# Side-chain substitutions in a minibinder against a DUF4268 protein

The target was a DUF4268 domain-containing protein from Flavobacteriales.

Target sequence: MFSKKENKEIRVLFYTSFGRYMSNQRSSNGEKIKWLNYPTKIKEIHFKLHCDKKYASIFIDIQHKDEDIRKLYFDQFKELKKPFIQYVGASWSWEKEYKNEIGFNYSRIIRKINDVSIYDQNSWSKIFEFYKSNLLKLEEFWMNFNEVFKQLES

Starting binder: DDDDDDDDDDDKKTLKRLKRILKKMKEFNASIKKLVAKFPKKIAKKKKSKDGDEEEIKQLKILVDFLEEALASQKRRIKKLEEAIKKYEKNQ

Backbone model:
């Protein structure tokens, strides 16, 4: 069991190492981007990475406070499911209702790999390849399709 | 105090909510229409540039088909909501 300080240090090292792993990787249109904090340009839509003692995941997090609007954005993603599968793949779970750790109800589209751990540095290269492969595919999808999530005048 | 007054206020709030959802659905549909209009231009540019782009052109054509399916699906959802709004207004 790791102390609070050790857990923080491991997470800093993990995400710093991933940042270096991605340092020469550019977007599909040649731009330098922050892969760890991807700029979706849509306020309530985030691409997130997670890793703990059991698994690693990448997910699209849809966080609109208005439940009707959040579900409408999720349904918009579902309308684009065939393009999503073509660019990114079919191995994702589509969760219209997901409760986060604080108890907020969000929507997400998530892919996981099991049998890896942030506490097992021997598994880090597998996690980094998983993140890279999926982020590059997700970026290409997003560059072609983000316009359909663009908010018009309110 | 009248139950009809309370029903009218709740009905007015519900109707406003449904119309807001409908407006957003139409905005999404318009955004897909704009995106679909861009792909024929992308395909034409790729055809003029290099022979090596044939696989990319195939992928773009498939994506146009998927986007046309999405437009049809959204049109059905919009029509269904428009009909629900009309029924709600009629039952006022």
């Amino acid at each position: 069991m790791f102390s609070k300080k050790e857990n923080k240090e491991i997470r800093v090292l993990f995400y710093t190492s991933f940042g270096r792993y991605m340092s020469n990787q550019r977007s599909s249109n040649g731009e330098k981007i922050k892969w760890l904090n991807y700029p979706t340009k849509i306020k309530e839509i985030h691409f997130k990475l997670h890793c703990d003692k059991k698994y690693a995941s990448i997910f699209i997090d849809i966080q609109h406070k208005d439940e009707d609007i959040r579900k409408l954005y999720f349904d918009q993603f579902k309308e684009l499911k065939k393009p999503f599968i073509q660019y990114v793949g079919a191995s994702w779970s589509w969760e219209k209702e997901y409760k986060n750790e604080i108890g907020f109800n969000y929507s997400r589209i998530i892919r996981k790999i099991n049998d890896v751990s942030i506490y097992d540095q021997n598994s880090w290269s597998k996690i980094f390849e998983f993140y890279k492969s999926n982020l590059l595919k997700l970026e290409e999808f997003w560059m072609n399709f983000n316009e359909v999530f663009k908010q018009l005048e309110s | 105090d009248d139950d009809d007054d309370d029903d009218d206020d709740d009905d007015k709030k519900t109707l406003k909510r449904l119309k807001r959802i409908l407006k957003k659905m139409k905005e999404f549909n318009a955004s897909i229409k704009k995106l679909v209009a861009k792909f024929p231009k992308k395909i034409a540019k790729k055809k003029k540039s290099k022979d090596g782009d044939e696989e990319e052109i195939k992928q773009l054509k498939i994506l146009v088909d998927f986007l046309e399916e999405a437009l049809a699906s959204q049109k059905r959802r919009i029509k269904k909501l428009e009909e629900a709004i009309k029924k709600y207004e009629k039952n006022q």

All structures and binding outcomes here were predicted by computation, and none was measured in an assay.

## 1. F66M+Q74M

F66M+Q74M reduced predicted target engagement relative to the starting binder, which remained the working design. On the binder's second helix, F66 had packed against target K82 and P83, whereas methionine kept only P83. Binder Q74 had hydrogen-bonded to target Q76 and rested against E79. Methionine, lacking the amide, only grazed them. Either loss could have mattered.

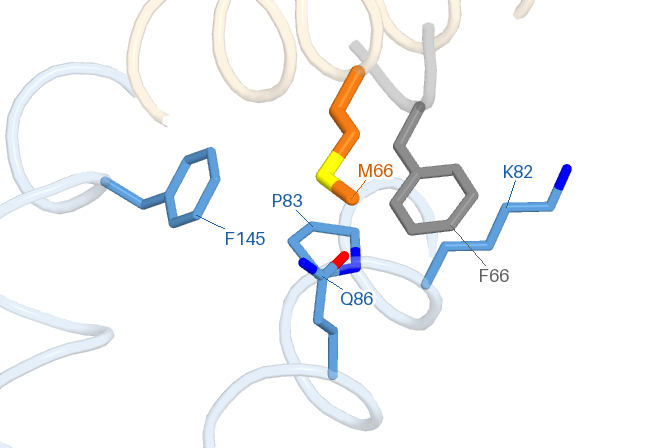
Binder F66M near target K82, P83, Q86 and F145, with the old side chain in gray, the new one in orange and target residues in blue. Each close-up shows one of several predicted models, with close polar atoms joined by dashes; a bond that most other predictions lack is treated as absent in the text.

## 2. K38H+A70N

The predicted effect of K38H+A70N on binding was strongly unfavorable. On the first helix, the shorter, mostly neutral histidine lost K38's salt bridge to target E147. Binder N70 gained hydrogen bonds to target Q76 and E79, but the neighboring binder E69 and S73 lost their links to target K82 and E79. The larger residue may have disturbed a snug fit.

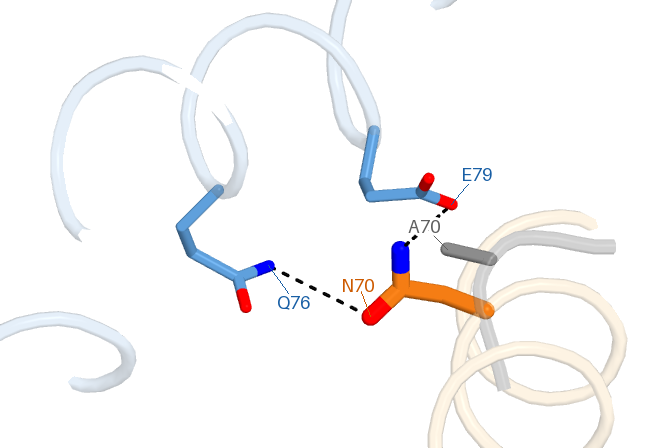
Binder A70N beside target Q76 and E79.

## 3. I21P+L67A

The I21P+L67A variant was predicted to bind far worse and could not be placed reliably on the target. Binder I21 had packed against target D68 and L72, and binder L67 against F145. Proline probably distorted the first helix, while alanine removed hydrophobic bulk from the second.

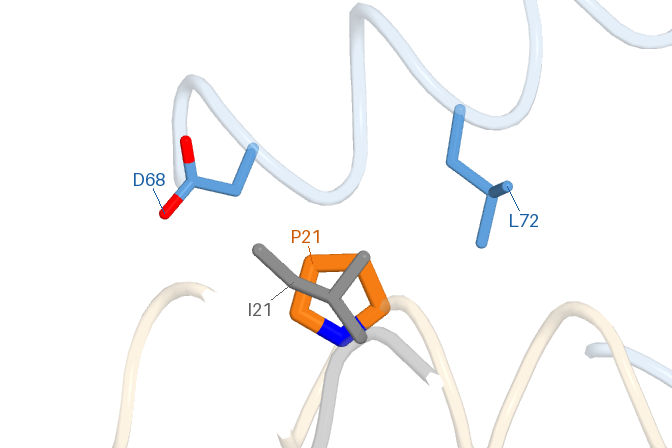
Binder I21P with target D68 and L72.

## 4. F39Y+L67F

The computed outcome of F39Y+L67F was a large loss, with no dependable binding pose. Binder F39 had only brushed target N144, while L67 lay against target F145. With both a smaller and a larger replacement appearing in poor designs, position 67 may have needed leucine's shape, though neither change was tested alone.

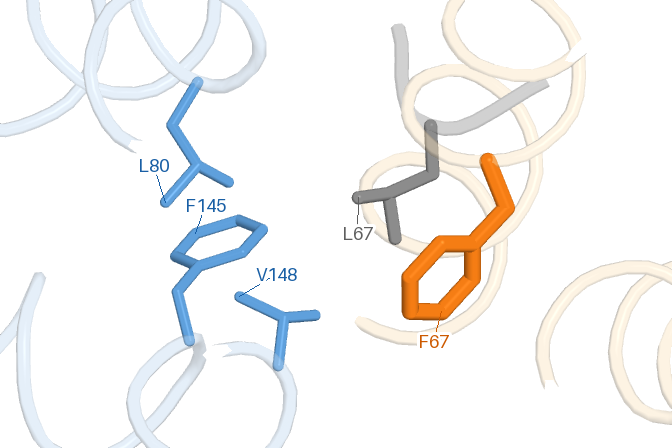
Binder L67F near target L80, F145 and V148.

## 5. R17S+I32A

R17S+I32A sharply reduced predicted engagement and left the binder's placement uncertain. Binder R17 had formed a salt bridge with target D68, and binder I32 had packed against V148. Serine gave up the charge and alanine much of the nonpolar surface, plausibly weakening separate anchors on the first helix.

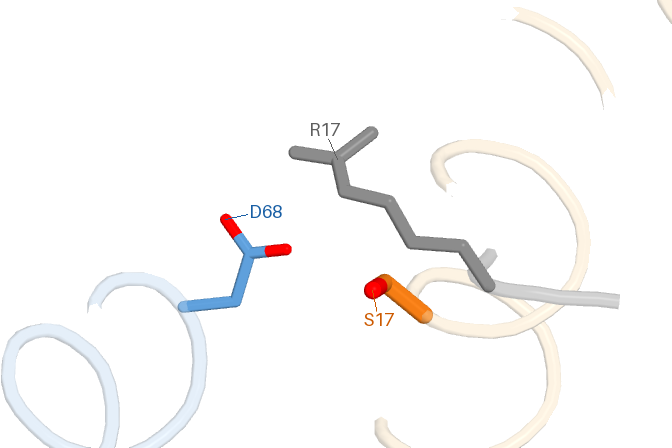
Binder R17S near target D68, with the variant overlaid on the earlier design's pose.

## 6. F28I+K42S

F28I+K42S had a very unfavorable effect on modelled binding, and no trustworthy pose emerged. Binder F28 had lain across target L72, Y73 and Q76, while binder K42 hydrogen-bonded to N144. Isoleucine, which branches close to the backbone, may have fitted poorly, and serine was probably too short to replace the lysine.

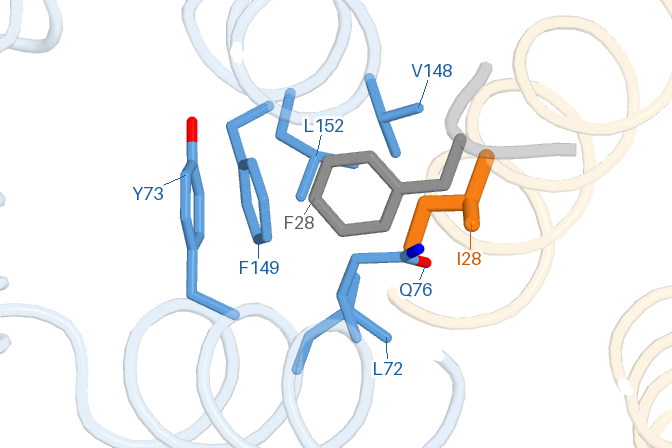
Binder F28I among target L72, Y73, Q76, V148, F149 and L152.

## 7. F28M+F66I

With F28M+F66I, the binder was expected to bind much worse. Yet M28 still touched target L72, Y73 and Q76, and I66 still touched K82 and P83. Elsewhere, binder R20 stopped packing on target I69, and binder Q74 on E79. Those modest changes did not readily explain so large a drop.

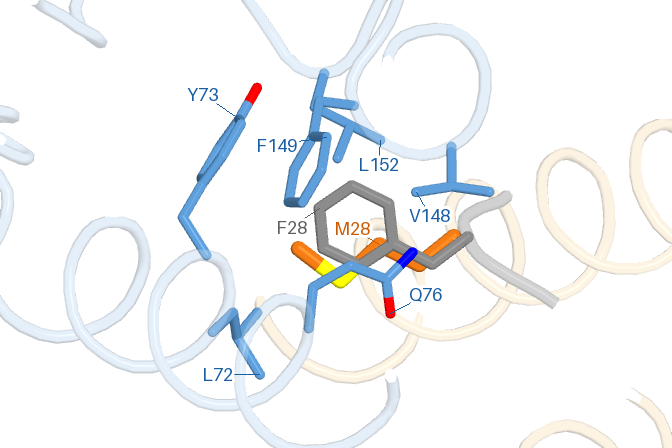
Binder F28M with target L72, Y73, Q76 and nearby residues.

## 8. K24L+S31A

The predicted outcome of K24L+S31A was an improvement, and this became the working design. Binder K24 had packed only against target L72, whereas leucine also reached I69 and Q151. A31 kept serine's contact with target V148, and a backbone hydrogen bond appeared between binder residue 28 and target Q76.

Both substitutions put nonpolar, helix-favoring residues against hydrophobic target side chains. That likely helped, but their contributions could not be separated.

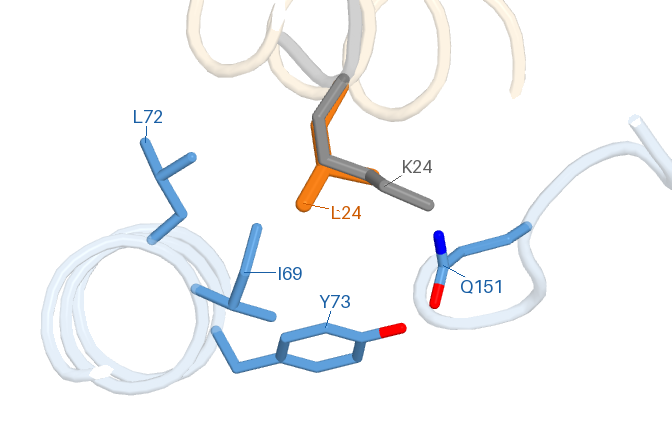
Binder K24L beside target I69, L72, Y73 and Q151.

## 9. F28P+L35I

F28P+L35I lowered predicted engagement relative to the new working design. Binder P28 touched target Q76 and L152 but lost L72, Y73, F149 and the backbone hydrogen bond. Binder I35 kept target F145 but gave up E147 and V148, and the salt bridge from binder K38 disappeared. Both residues suit helices less well than their predecessors, so the first helix may have seated poorly.

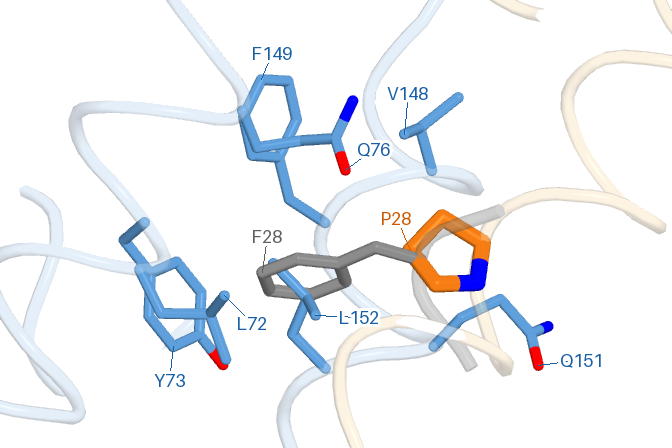
Binder F28P near target L72, Y73, Q76, F149 and L152.

## 10. A31I+F66L

The computed effect of A31I+F66L on binding was heavily unfavorable. Binder I31 added target E147 and Q151 to its V148 contact, and L66 added Q86 to K82 and P83. However, binder L24 left target I69, while F28 lost Y73 and its hydrogen bond to Q76. Both now touched target L152, suggesting that bulk at position 31 had shifted the helix, although F66L could also have contributed.

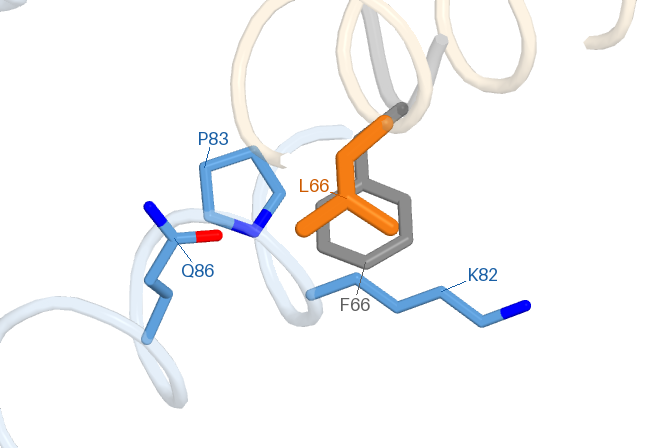
Binder F66L against target K82, P83 and Q86.

## 11. F28L+S73H

The F28L+S73H variant was predicted to bind better and became the working design, retaining K24L+S31A. Binder L28 lost the contact with target F149 but preserved L72, Y73, Q76 and the backbone hydrogen bond. Binder H73 hydrogen-bonded to target E79 as serine had, and also packed against it, while binder R77 lost its salt bridge to E79.

Histidine's added surface may have helped, as may leucine's shape. Hydrophobicity alone did not account for the results at position 28, given the designs carrying isoleucine and methionine.

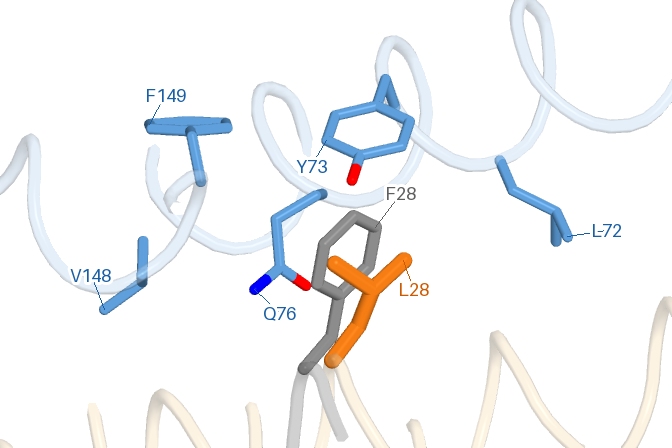
Binder F28L among target L72, Y73, Q76, V148 and F149.

## 12. K38M+E69D

The modelled outcome of K38M+E69D was a loss. Uncharged M38 made no lasting target contact in place of the salt bridge to E147. Binder D69 kept glutamate's charge but, being shorter, scarcely reached target K82. Binder L35 also lost contact with target E147. These ion pairs apparently needed both charge and length.

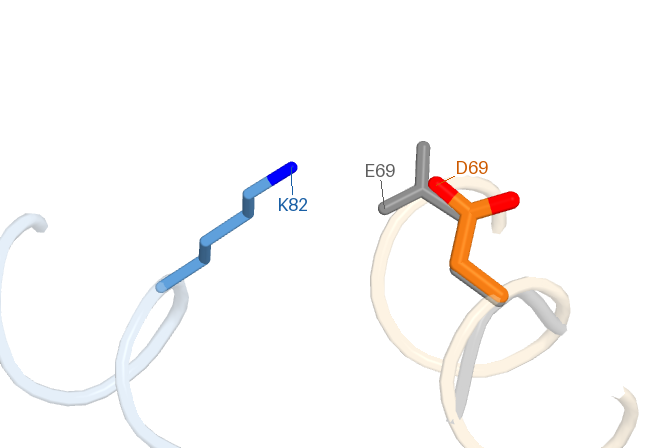
Binder E69D near target K82.

## 13. R17N+L28V

R17N+L28V greatly reduced predicted engagement. Binder N17 replaced the salt bridge to target D68 with a hydrogen bond. V28 kept target Q76 but traded L72, Y73 and the backbone hydrogen bond for contacts with Q151 and L152, and binder L35 lost E147 and V148. The first helix seemed to have slipped, through the lost charge, the short branched valine, or both.

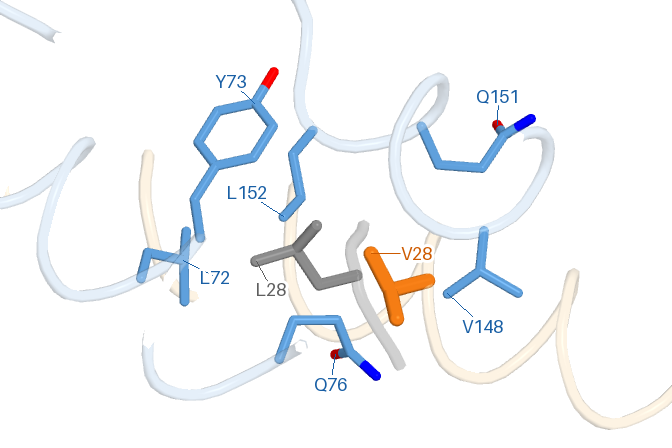
Binder L28V near target L72, Y73, Q76, Q151 and L152.

## 14. Q59F+F66Y

Q59F+F66Y had essentially no effect on predicted binding, so the working design stayed. Binder F59 exchanged glutamine's hydrogen bond to target Q86 for packing on Q86 and Y87. Y66 kept target K82 and P83 and added Q86. Tyrosine's ring presumably served much as phenylalanine's had.

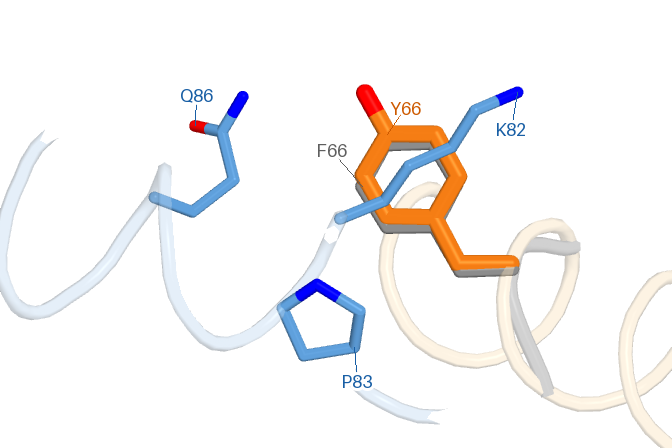
Binder F66Y against target K82, P83 and Q86.

## 15. E27L+Q59F

The E27L+Q59F variant was expected to bind about as well as the working design and was not kept. Binder E27 had no persistent target partner, whereas leucine reached target L152. F59 again packed on target Q86 and Y87. These new contacts may have been too peripheral to help.

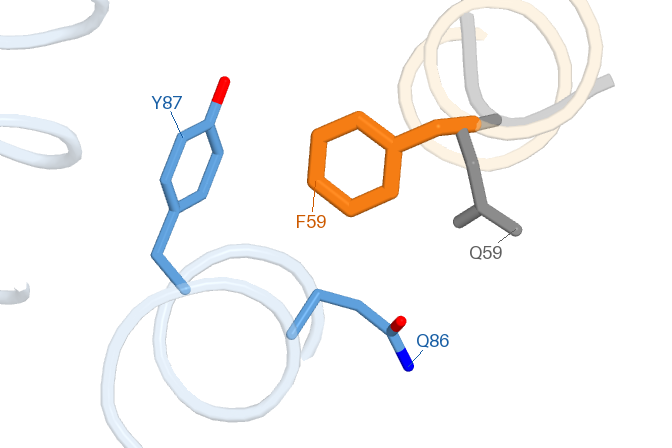
Binder Q59F beside target Q86 and Y87.

## 16. K38R+F66Y

The computed outcome of K38R+F66Y was little change, and neither substitution was carried forward. Binder R38 preserved the salt bridge to target E147, as histidine and methionine had not, and Y66 maintained packing on K82 and P83. Binder R20 and L24 gained contacts with target E153 without evident benefit.

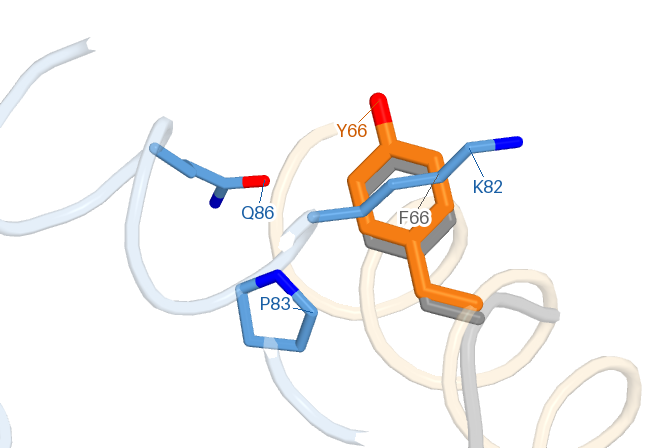
Binder F66Y with target K82, P83 and Q86.

## 17. L63S+R77A

L63S+R77A left predicted engagement comparable to that of the working design, which was retained. Binder S63 kept target F145 but lost P83, Q86 and Y87. A77 gave up the salt bridge to target D75, and binder Q59 lost its hydrogen bond to Q86. New contacts from binder K38, F39 and K42 to target E147, F145 and N144 may have compensated, but the contacts did not fully explain this tolerance.

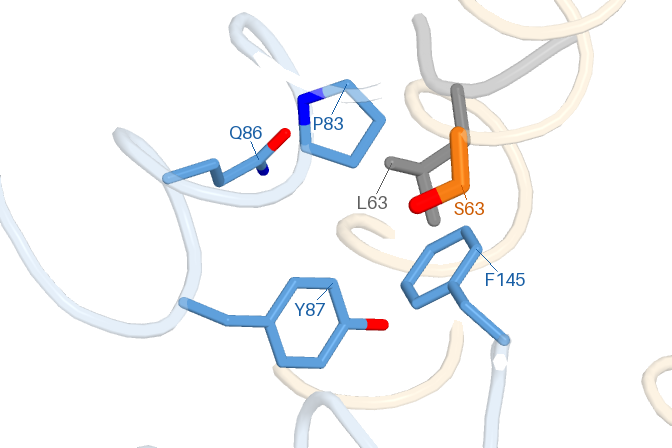
Binder L63S near target P83, Q86, Y87 and F145.

## What this target wants from a binder

The best was design 11, carrying K24L+S31A+F28L+S73H. It was predicted to bind far better than the starting binder, with a confidently modelled interface.

Final binder: DDDDDDDDDDDKKTLKRLKRILKLMKELNAAIKKLVAKFPKKIAKKKKSKDGDEEEIKQLKILVDFLEEALAHQKRRIKKLEEAIKKYEKNQ

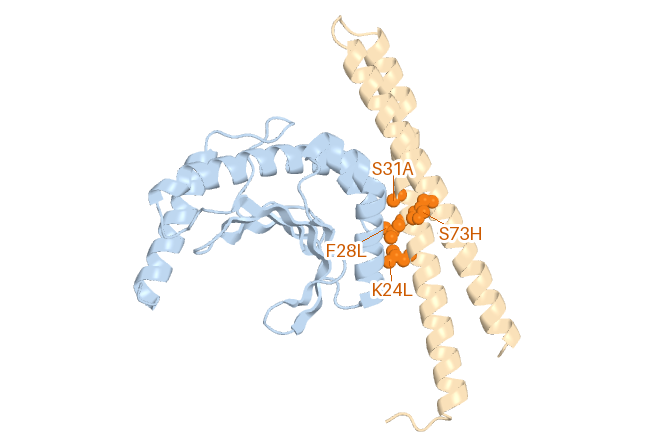
The final complex, with the target in pale blue, the binder in pale orange and the side chains changed from the start as orange spheres.

Because all substitutions came in pairs, preferences at single positions remained inferences. On the first helix, the predictions favored a nonpolar stripe: I21, L24, M25 and L28 around target L72, then a small A31 with I32 and L35 toward target V148 and F145. Long positive side chains flanked it, with R17 facing target D68, R20 facing D66, and lysine or arginine at 38 facing E147.

On the second helix, they favored an aromatic ring at 66 against target K82 and P83, leucine at 67 against F145, and glutamate at 69 to reach K82. A small A70, together with H73 and Q74, covered target E79 and Q76. Positions 27, 59, 63 and 77 appeared more forgiving, although L63 and R77 both touched the target.

The predictions argued against proline in the first helix, isoleucine, valine or methionine at 28, extra bulk at 31 or 70, resizing L67, replacing the ring at 66 with an aliphatic chain, and shortening or neutralizing the charged residues at 17, 38 and 69. Extra contacts alone did not guarantee better predicted binding, especially when existing ones were displaced.